# Editing a minibinder against TnpB

The target was the bacterial IS66 family insertion sequence element accessory protein TnpB.

Target sequence: MLSLGGNHRVFLCRHAVDFRRAHDGLCALVRDGFGDDPFSGDVFVFHNGAKDRVKLLLWDRNGFWLLYKRLEQGTFPFDVGGEGPRVEIERRDWR

Starting binder sequence: MKWKITEIRYNEKTNTQTVYFNNEDISQEFTAEKIFPDEKDRFSASEFIKEALTVLEFLKAVTDGDSIEFISEDFSNGKFEIVWIKEEE

The two are predicted to dock like this:
């Protein structure tokens, strides 16, 4: 069971990602690009160049979840400014 | 209006279970996909739906904060059809 109050952190990839990549390509980006552990249970967030698509990757017990959302209009309001390969997203009240 | 399940798939080649959610009012779609890279396990259909609802609440909290709560009620009332689609070869 996914617990929002547990030890999960949320990290946003600052660079746009080609969404044709499978989960193993995203895991490699987490490991090699972020220097993080894709099996940690933390949530890794990726976006496309237009920012109208987002993927979330997280390890949960016996497999990965790959969550996907697409907007027909508009873009996600991700702030990808700054330095480094990823940024921790400050938790909004998820309860 | 609330989110509804439109499709559930299983891909035997990648050992992947996928559920698609759609909101007709705003023409948005969420997808939850569970991949078992080192195991040939999968959830039963009812287990997968329960797990997917939990993680989709997480996705909505990250992206826009909207609720998906009526999906569980729709399952309880039998309003959703679950289609187990095996990908062709």
């Amino acid at each position: 069971m996914l617990s929002l109050g547990g030890n999960h952190r949320v990290f946003l990839c600052r660079h746009a990602v080609d969404f044709r990549r499978a989960h193993d390509g995203l895991c490699a980006l987490v490991r090699d690009g972020f220097g993080d552990d894709p099996f940690s249970g933390d949530v890794f967030v990726f976006h496309n160049g237009a920012k109208d698509r987002v993927k979330l990757l997280l390890w949960d017990r016996n497999g990965f979840w790959l969550l996907y959302k697409r907007l027909e209009q508009g873009t996600f309001p991700f702030d990808v400014g700054g330095e480094g390969p990823r940024v921790e997203i400050e938790r909004r009240d998820w309860r | 209006m609330k989110w509804k399940i439109t499709e559930i798939r299983y891909n035997e080649k990648t050992n992947t279970q996928t559920v698609y959610f759609n909101n007709e009012d705003i023409s948005q779609e969420f997808t939850a996909e569970k991949i078992f890279p080192d195991e040939k396990d999968r959830f039963s259909a009812s287990e997968f739906i329960k797990e997917a609802l939990t993680v989709l609440e997480f996705l909505k909290a990250v992206t826009d904060g909207d609720s998906i709560e009526f999906i569980s009620e729709d399952f309880s009332n039998g309003k959703f059809e679950i289609v187990w689609i095996k990908e062709e070869e």

All structures and binding outcomes here were computed, and none was measured.

The first variant changed binder Glu33 to Asp, Glu39 to Leu and Phe43 to His. Strand residue Glu33 had shared a backbone hydrogen bond with target Leu66. In a loop, Glu39 had grazed target Asn62 and Phe43 had no steady partner. Predicted affinity fell, so the starting design remained the running best. The variant could not be placed reliably. Aspartate suits strands poorly, which may have contributed.

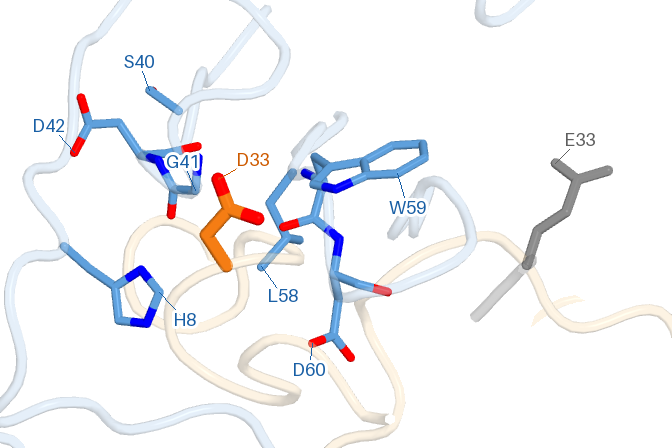
Glu33 to Asp on the earlier pose near target Leu58, Trp59 and Asp60, with the old side chain gray, the new one orange and target residues blue. Here and below, any dashes link polar atoms that lie close in one sampled model; the text goes by what most predictions agree on, which may be fewer bonds.

Binder Leu59 to Lys altered a helix residue resting on target Leu56. This was likely on par with the running best and was not kept. Lysine touched target Leu56, Leu67 and Lys69, so added packing perhaps offset repulsion between the lysines.

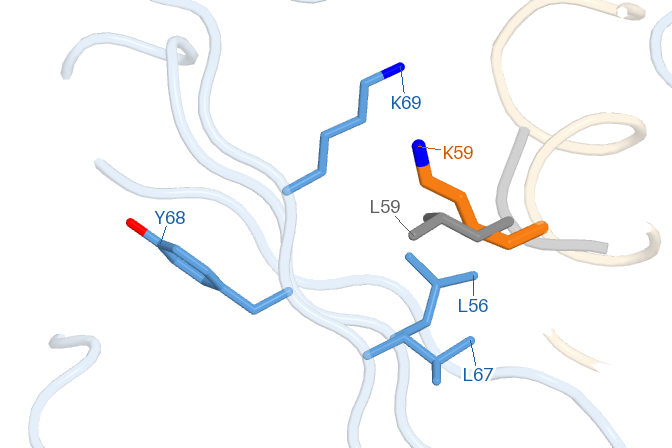
Leu59 to Lys beside target Leu56, Leu67 and Lys69.

Next came binder Ile35 to Leu, Glu39 to Ile and Thr63 to Glu. Strand residue Ile35 had touched target His23 and Phe64, Glu39 had brushed target Asn62, and helix residue Thr63 had met target Lys69 and Phe76. Recognition was predicted to deteriorate. No dependable pose emerged, leaving the cause unresolved.

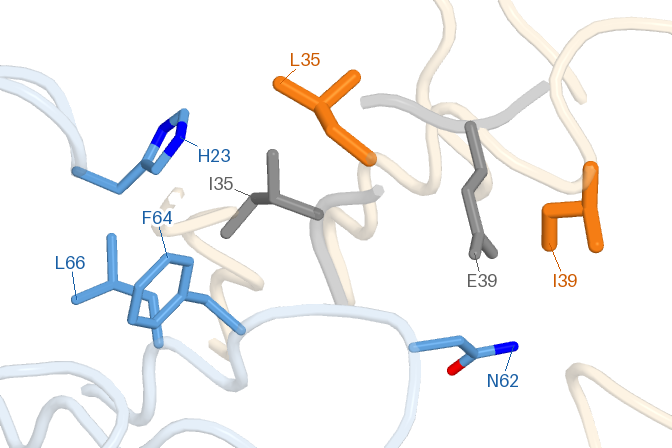
Ile35 to Leu and Glu39 to Ile on the earlier pose near target His23, Asn62 and Phe64.

Binder Val62 to Ile enlarged a helix side chain touching target Leu56. Computed affinity was about unchanged, and the edit was set aside. Isoleucine also reached target Val10 and Val45, suggesting room for an extra carbon but little reward.

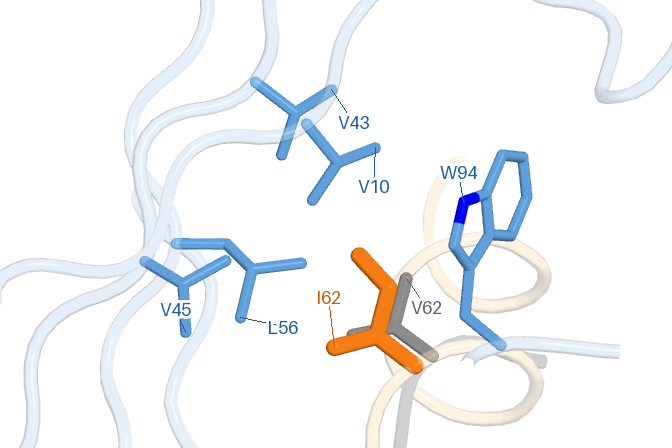
Val62 to Ile among target Val10, Val45 and Leu56.

Binder Phe43 to Val shrank a loop residue without a lasting target contact. The variant likely bound about as well as the running best and was not retained. Valine found no partner either, which probably explained the indifference.

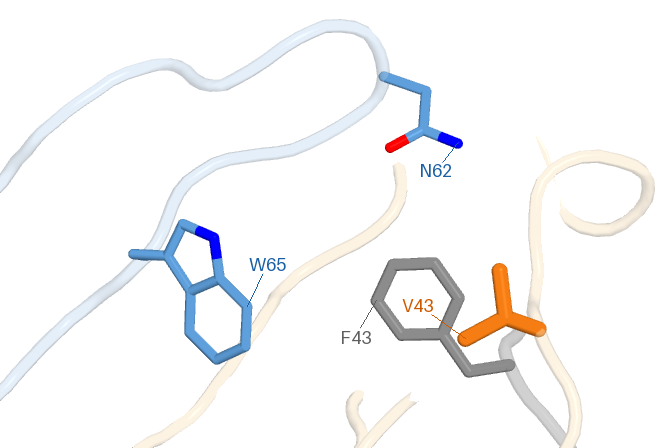
Phe43 to Val near target Asn62 and Trp65.

Another variant combined binder Ser27 to Ala, Phe43 to Trp and Phe48 to Leu. Loop residue Ser27 had skimmed target Glu72, Phe43 had been unengaged, and helix residue Phe48 had leaned on target Trp65. Modelled recognition held about level, and nothing was kept. The new tryptophan met target Trp65 while the leucine nearly lost it, so one aromatic contact may have replaced another.

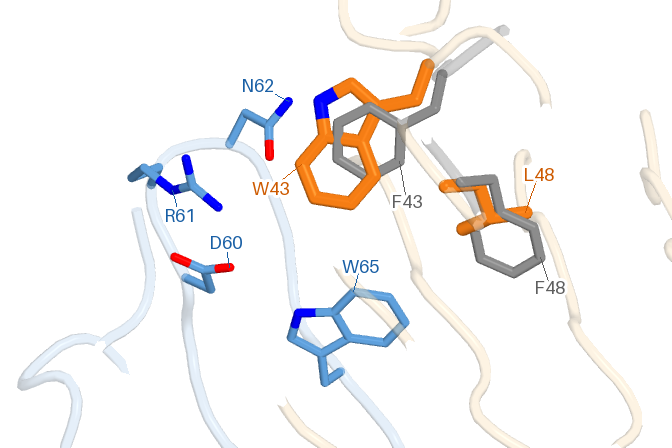
Phe43 to Trp and Phe48 to Leu around target Trp65.

Binder Phe36 to Glu put a charge at the strand's end, where the ring had rested on target Asn62. Predicted affinity dropped. There was no trustworthy pose, but losing the ring's flat packing surface was a plausible cause.

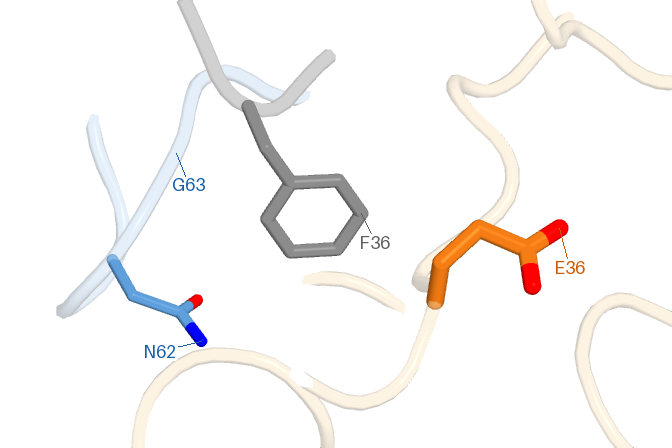
Phe36 to Glu on the earlier pose near target Asn62 and Gly63.

Binder Phe36 to Tyr added a hydroxyl to that same ring beside target Asn62. This was likely a far better binder, and it became the running best. Tyrosine kept the contact. Elsewhere, binder Gln28 and Asp41 gained hydrogen bonds to target Lys69 and Asn62 respectively, and binder Glu29 formed a salt bridge with target Arg70. The strand may have settled better overall, though the ring's own contacts did not explain the gain.

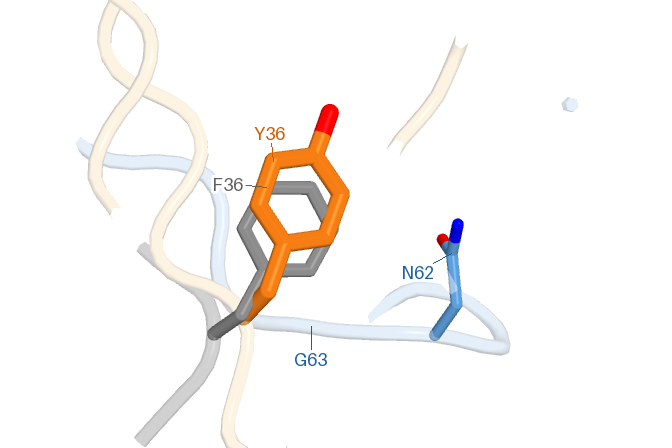
Phe36 to Tyr beside target Asn62 and Gly63.

On that background came binder Glu51 to Phe, Glu57 to Asp and Gly65 to Ala. In the helix, Glu51 had formed a salt bridge with target Arg61 and touched target Trp65, while Glu57 had met target Leu4. Loop residue Gly65 had no regular partner. Recognition was predicted to deteriorate sharply. No reliable complex resulted, and the missing salt bridge was only one possible cause.

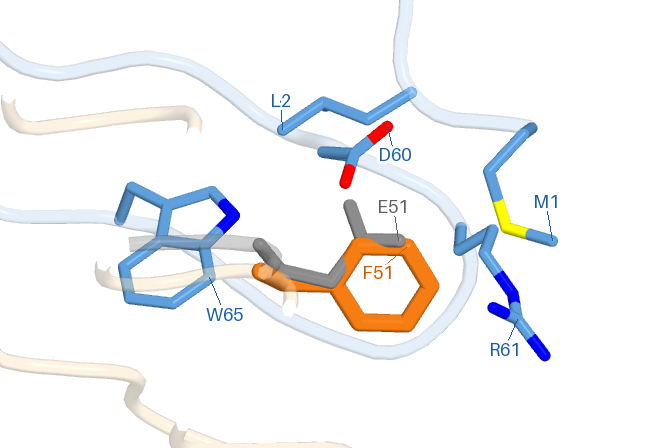
Glu51 to Phe near target Asp60, Arg61 and Trp65.

Binder Glu51 to Val, Leu59 to Met and Ala61 to Val all lay in the helix. Glu51 had paired with target Arg61, Leu59 had touched target Leu56 and Leu67, and Ala61 had grazed target Arg91. Computed affinity fell steeply. The placement was uncertain, though two valines, which favor strands, may have strained the helix.

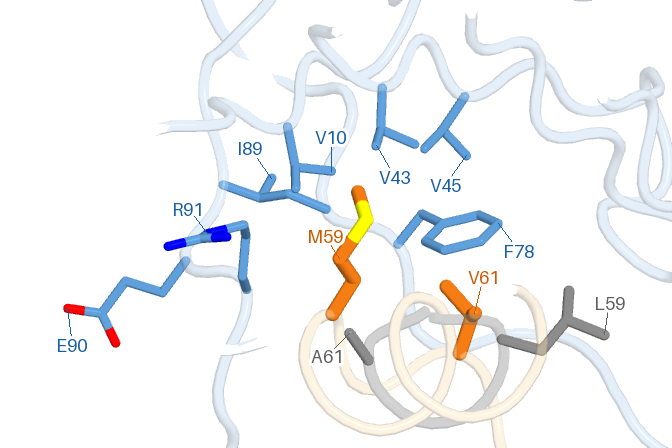
Leu59 to Met and Ala61 to Val on the earlier pose near target Val10, Phe78 and Arg91.

The next edits were binder Gln28 to Arg, Glu33 to Ser and Thr63 to Val. Loop residue Gln28 had hydrogen-bonded to target Lys69, Glu33 had paired with target Leu66, and Thr63 had touched target Lys69 and Phe76. This was likely a poorer binder than the running best. Serine preserved the backbone bond, valine kept only target Phe76, and arginine sat near target Arg70. Trading a hydrogen bond for charge repulsion may have hurt.

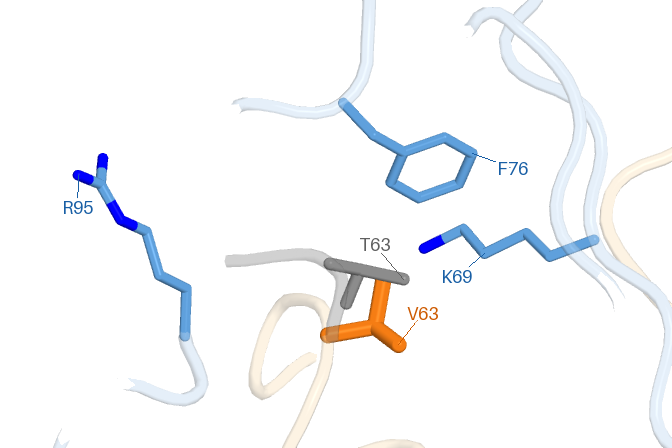
Thr63 to Val near target Lys69 and Phe76.

Binder Phe30 to Ser, Glu33 to Ala and Glu51 to Asp followed. Strand residue Phe30 had lain against target Lys69, while the glutamates had engaged target Leu66 and Arg61 respectively. Modelled recognition worsened greatly. Alanine and aspartate preserved those interactions, but serine only brushed target Tyr68 and Lys69, making lost packing a reasonable suspect.

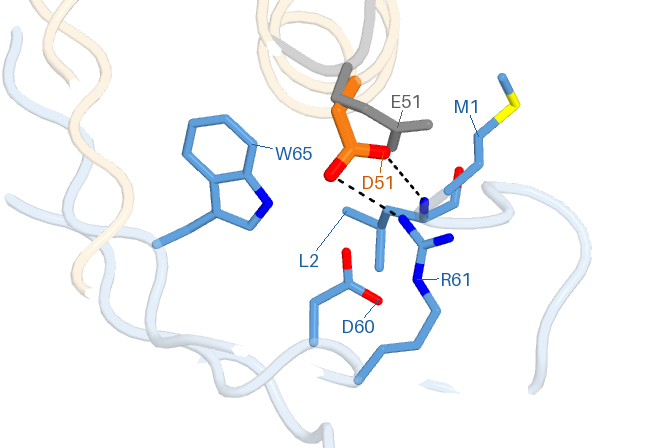
Glu51 to Asp near target Asp60, Arg61 and Trp65.

Binder Val62 to Ile then returned, with the valine now touching target Leu56 and Phe78. Predicted affinity hardly moved, and valine stayed. Isoleucine met target Val10 and Trp94 instead, apparently an even exchange of hydrophobic contacts.

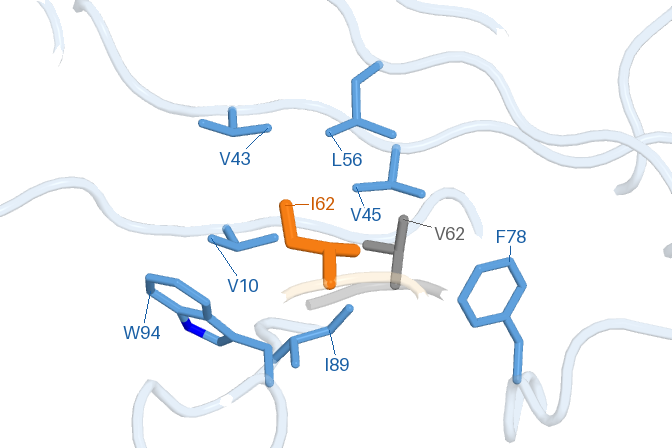
Val62 to Ile among target Val10, Leu56, Phe78 and Trp94.

Binder Ala32 to Glu changed a small strand residue lying against target Trp65. The result was likely a far poorer binder. It had no dependable pose, but a long, charged side chain probably fitted badly where a methyl group had met the ring.

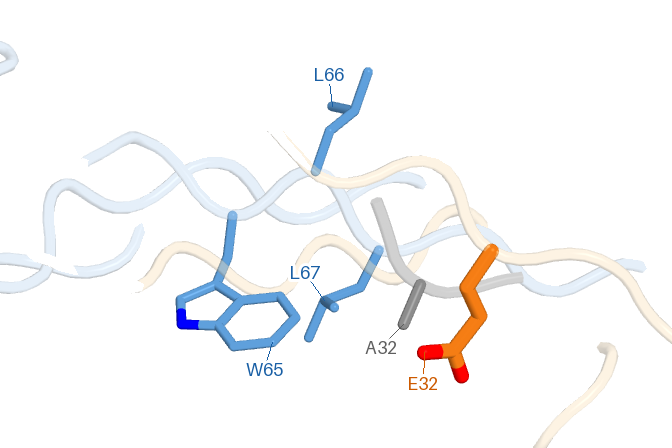
Ala32 to Glu on the earlier pose near target Trp65, Leu66 and Leu67.

Binder Lys34 to Met, Phe48 to Met and Glu51 to Gln altered three neighbors of target Trp65. Strand residue Lys34 had also formed a salt bridge with target Asp60, as Glu51 had with target Arg61. Recognition was predicted to suffer badly. The binder could not be placed with confidence, and removing two charge pairs and a ring together may have been too much.

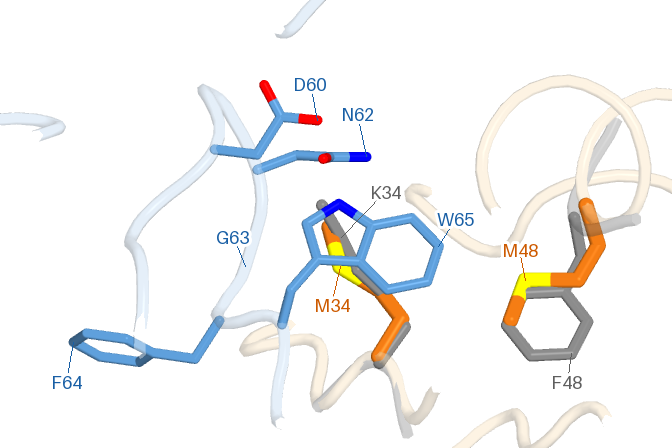
Lys34 to Met and Phe48 to Met near target Asp60 and Trp65.

Then came binder Phe30 to Leu, Lys34 to Leu and Val55 to Ala. Phe30 had touched target Lys69, Lys34 had bonded to target Asp60 and Asn62, and helix residue Val55 had met target Leu2, Trp65 and Leu67. Computed affinity improved, and all three edits entered the running best. Binder Leu30 still touched target Lys69, Leu34 lay against target Gly63 and Trp65, and Ala55 retained target Trp65 and Leu67. New backbone hydrogen bonds joined binder Ser27 and Glu29 to target Glu72 and Arg70 respectively. More compact side chains perhaps let the strand pairing extend, though no single edit could be credited.

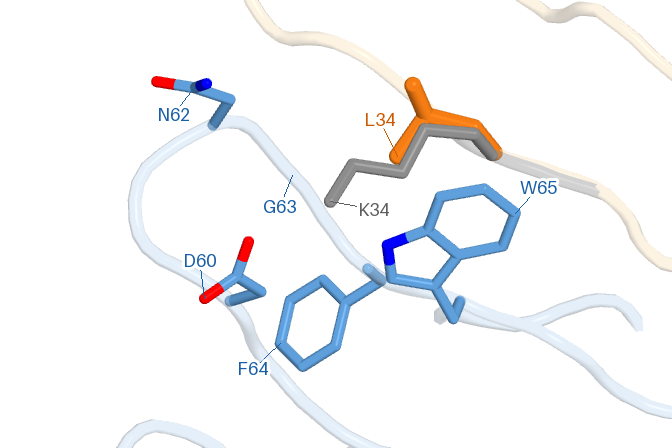
Lys34 to Leu near target Asp60, Gly63 and Trp65.

Binder Glu47 to Asp, Ala61 to Ser and Thr63 to Val revisited the helix. Glu47 had lacked a steady partner, Ala61 had skimmed target Arg92, and Thr63 had touched target Phe76. The variant was likely level with the running best and was not adopted. Serine gained a backbone bond to target Arg92 and contact with target Trp94, while valine kept target Phe76. These additions apparently mattered little.

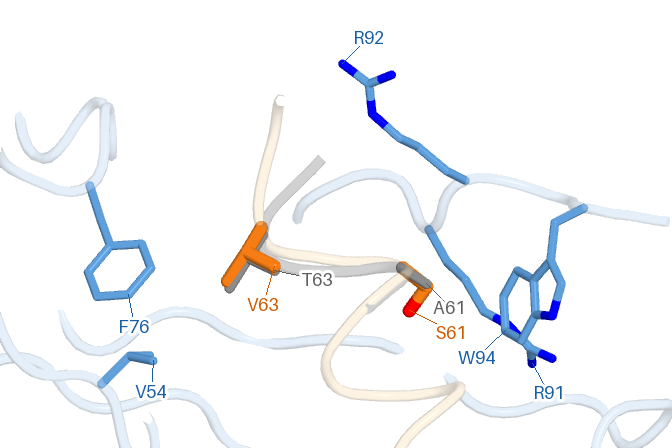
Ala61 to Ser and Thr63 to Val near target Phe76, Arg92 and Trp94.

Binder Pro37 to Asn replaced a loop residue touching target Asn62. Modelled recognition deteriorated severely. Asparagine held no steady contact, the pose shifted, and binder Phe58 lost target Leu58. Proline's rigidity had probably helped position the binder.

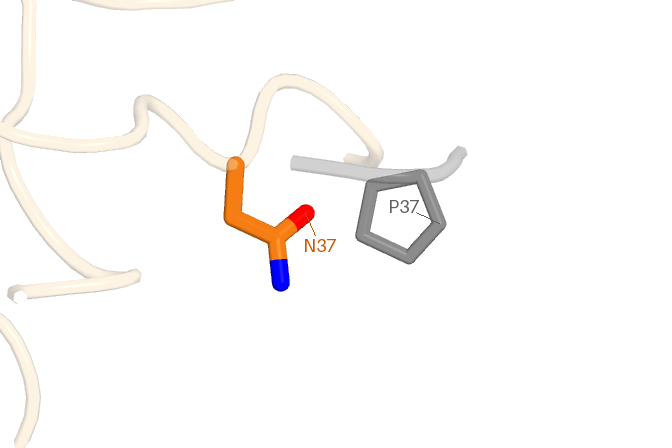
Pro37 to Asn, with the old binder laid onto the new pose and no target residue close enough to draw.

Binder Gln28 to His, Val62 to Ile and Thr63 to Val were made together. Gln28 had touched target Leu71, Val62 had met target Val45, Leu56 and Phe78, and Thr63 had rested on target Phe76. Predicted affinity rose, making this the running best. Histidine kept target Leu71, isoleucine reached target Val10, Val43 and Trp94, and valine met target Val54, Phe76 and Phe78. The two helix residues may have filled this hydrophobic surface better as a pair, since neither had brought a gain in earlier variants, but histidine or the changed background could also have mattered.

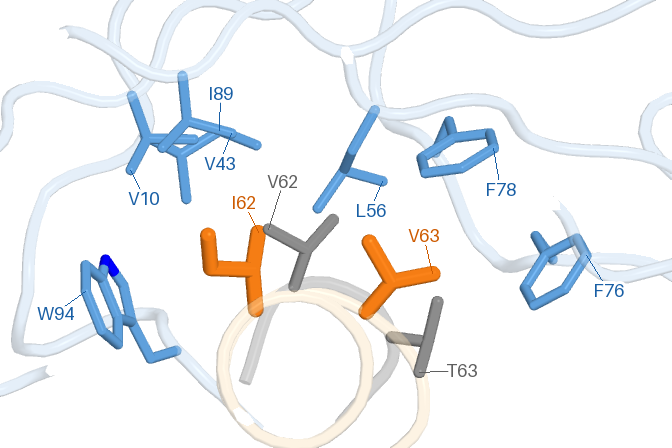
Val62 to Ile and Thr63 to Val among target Val10, Val43, Phe76, Phe78 and Trp94.

That variant was the overall best, predicted to bind far better than the start and with a confidently modelled interface. It carried the new binder residues His28, Leu30, Leu34, Tyr36, Ala55, Ile62 and Val63.

Final sequence: MKWKITEIRYNEKTNTQTVYFNNEDISHELTAELIYPDEKDRFSASEFIKEALTALEFLKAIVDGDSIEFISEDFSNGKFEIVWIKEEE

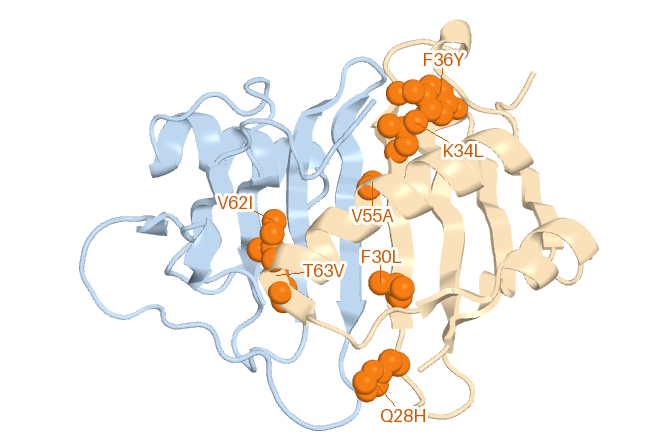
The final complex, with the target pale blue, the binder pale orange and side chains that differ from the start as orange spheres.

The predictions favored a binder strand whose positions 29, 31, 33 and 35 paired through the backbone with target Arg70, Tyr68, Leu66 and Phe64. Along this stretch they preferred a sizeable hydrophobic residue at 30, a small one at 32, tyrosine at 36 and proline at 37. Leucine served at 34 without a salt bridge. In the helix, they favored binder Phe48, Ala52 and Ala55 around target Trp65, with hydrophobic residues at 58, 59, 62 and 63 covering the target's nonpolar surface. Binder position 43 was permissive.

The clearest things to avoid in the binder were glutamate at 32 or 36 and asparagine at 37, each predicted to weaken binding by itself. Arginine at 28 and replacing Glu51 also looked risky, although those edits were only ever tried alongside others.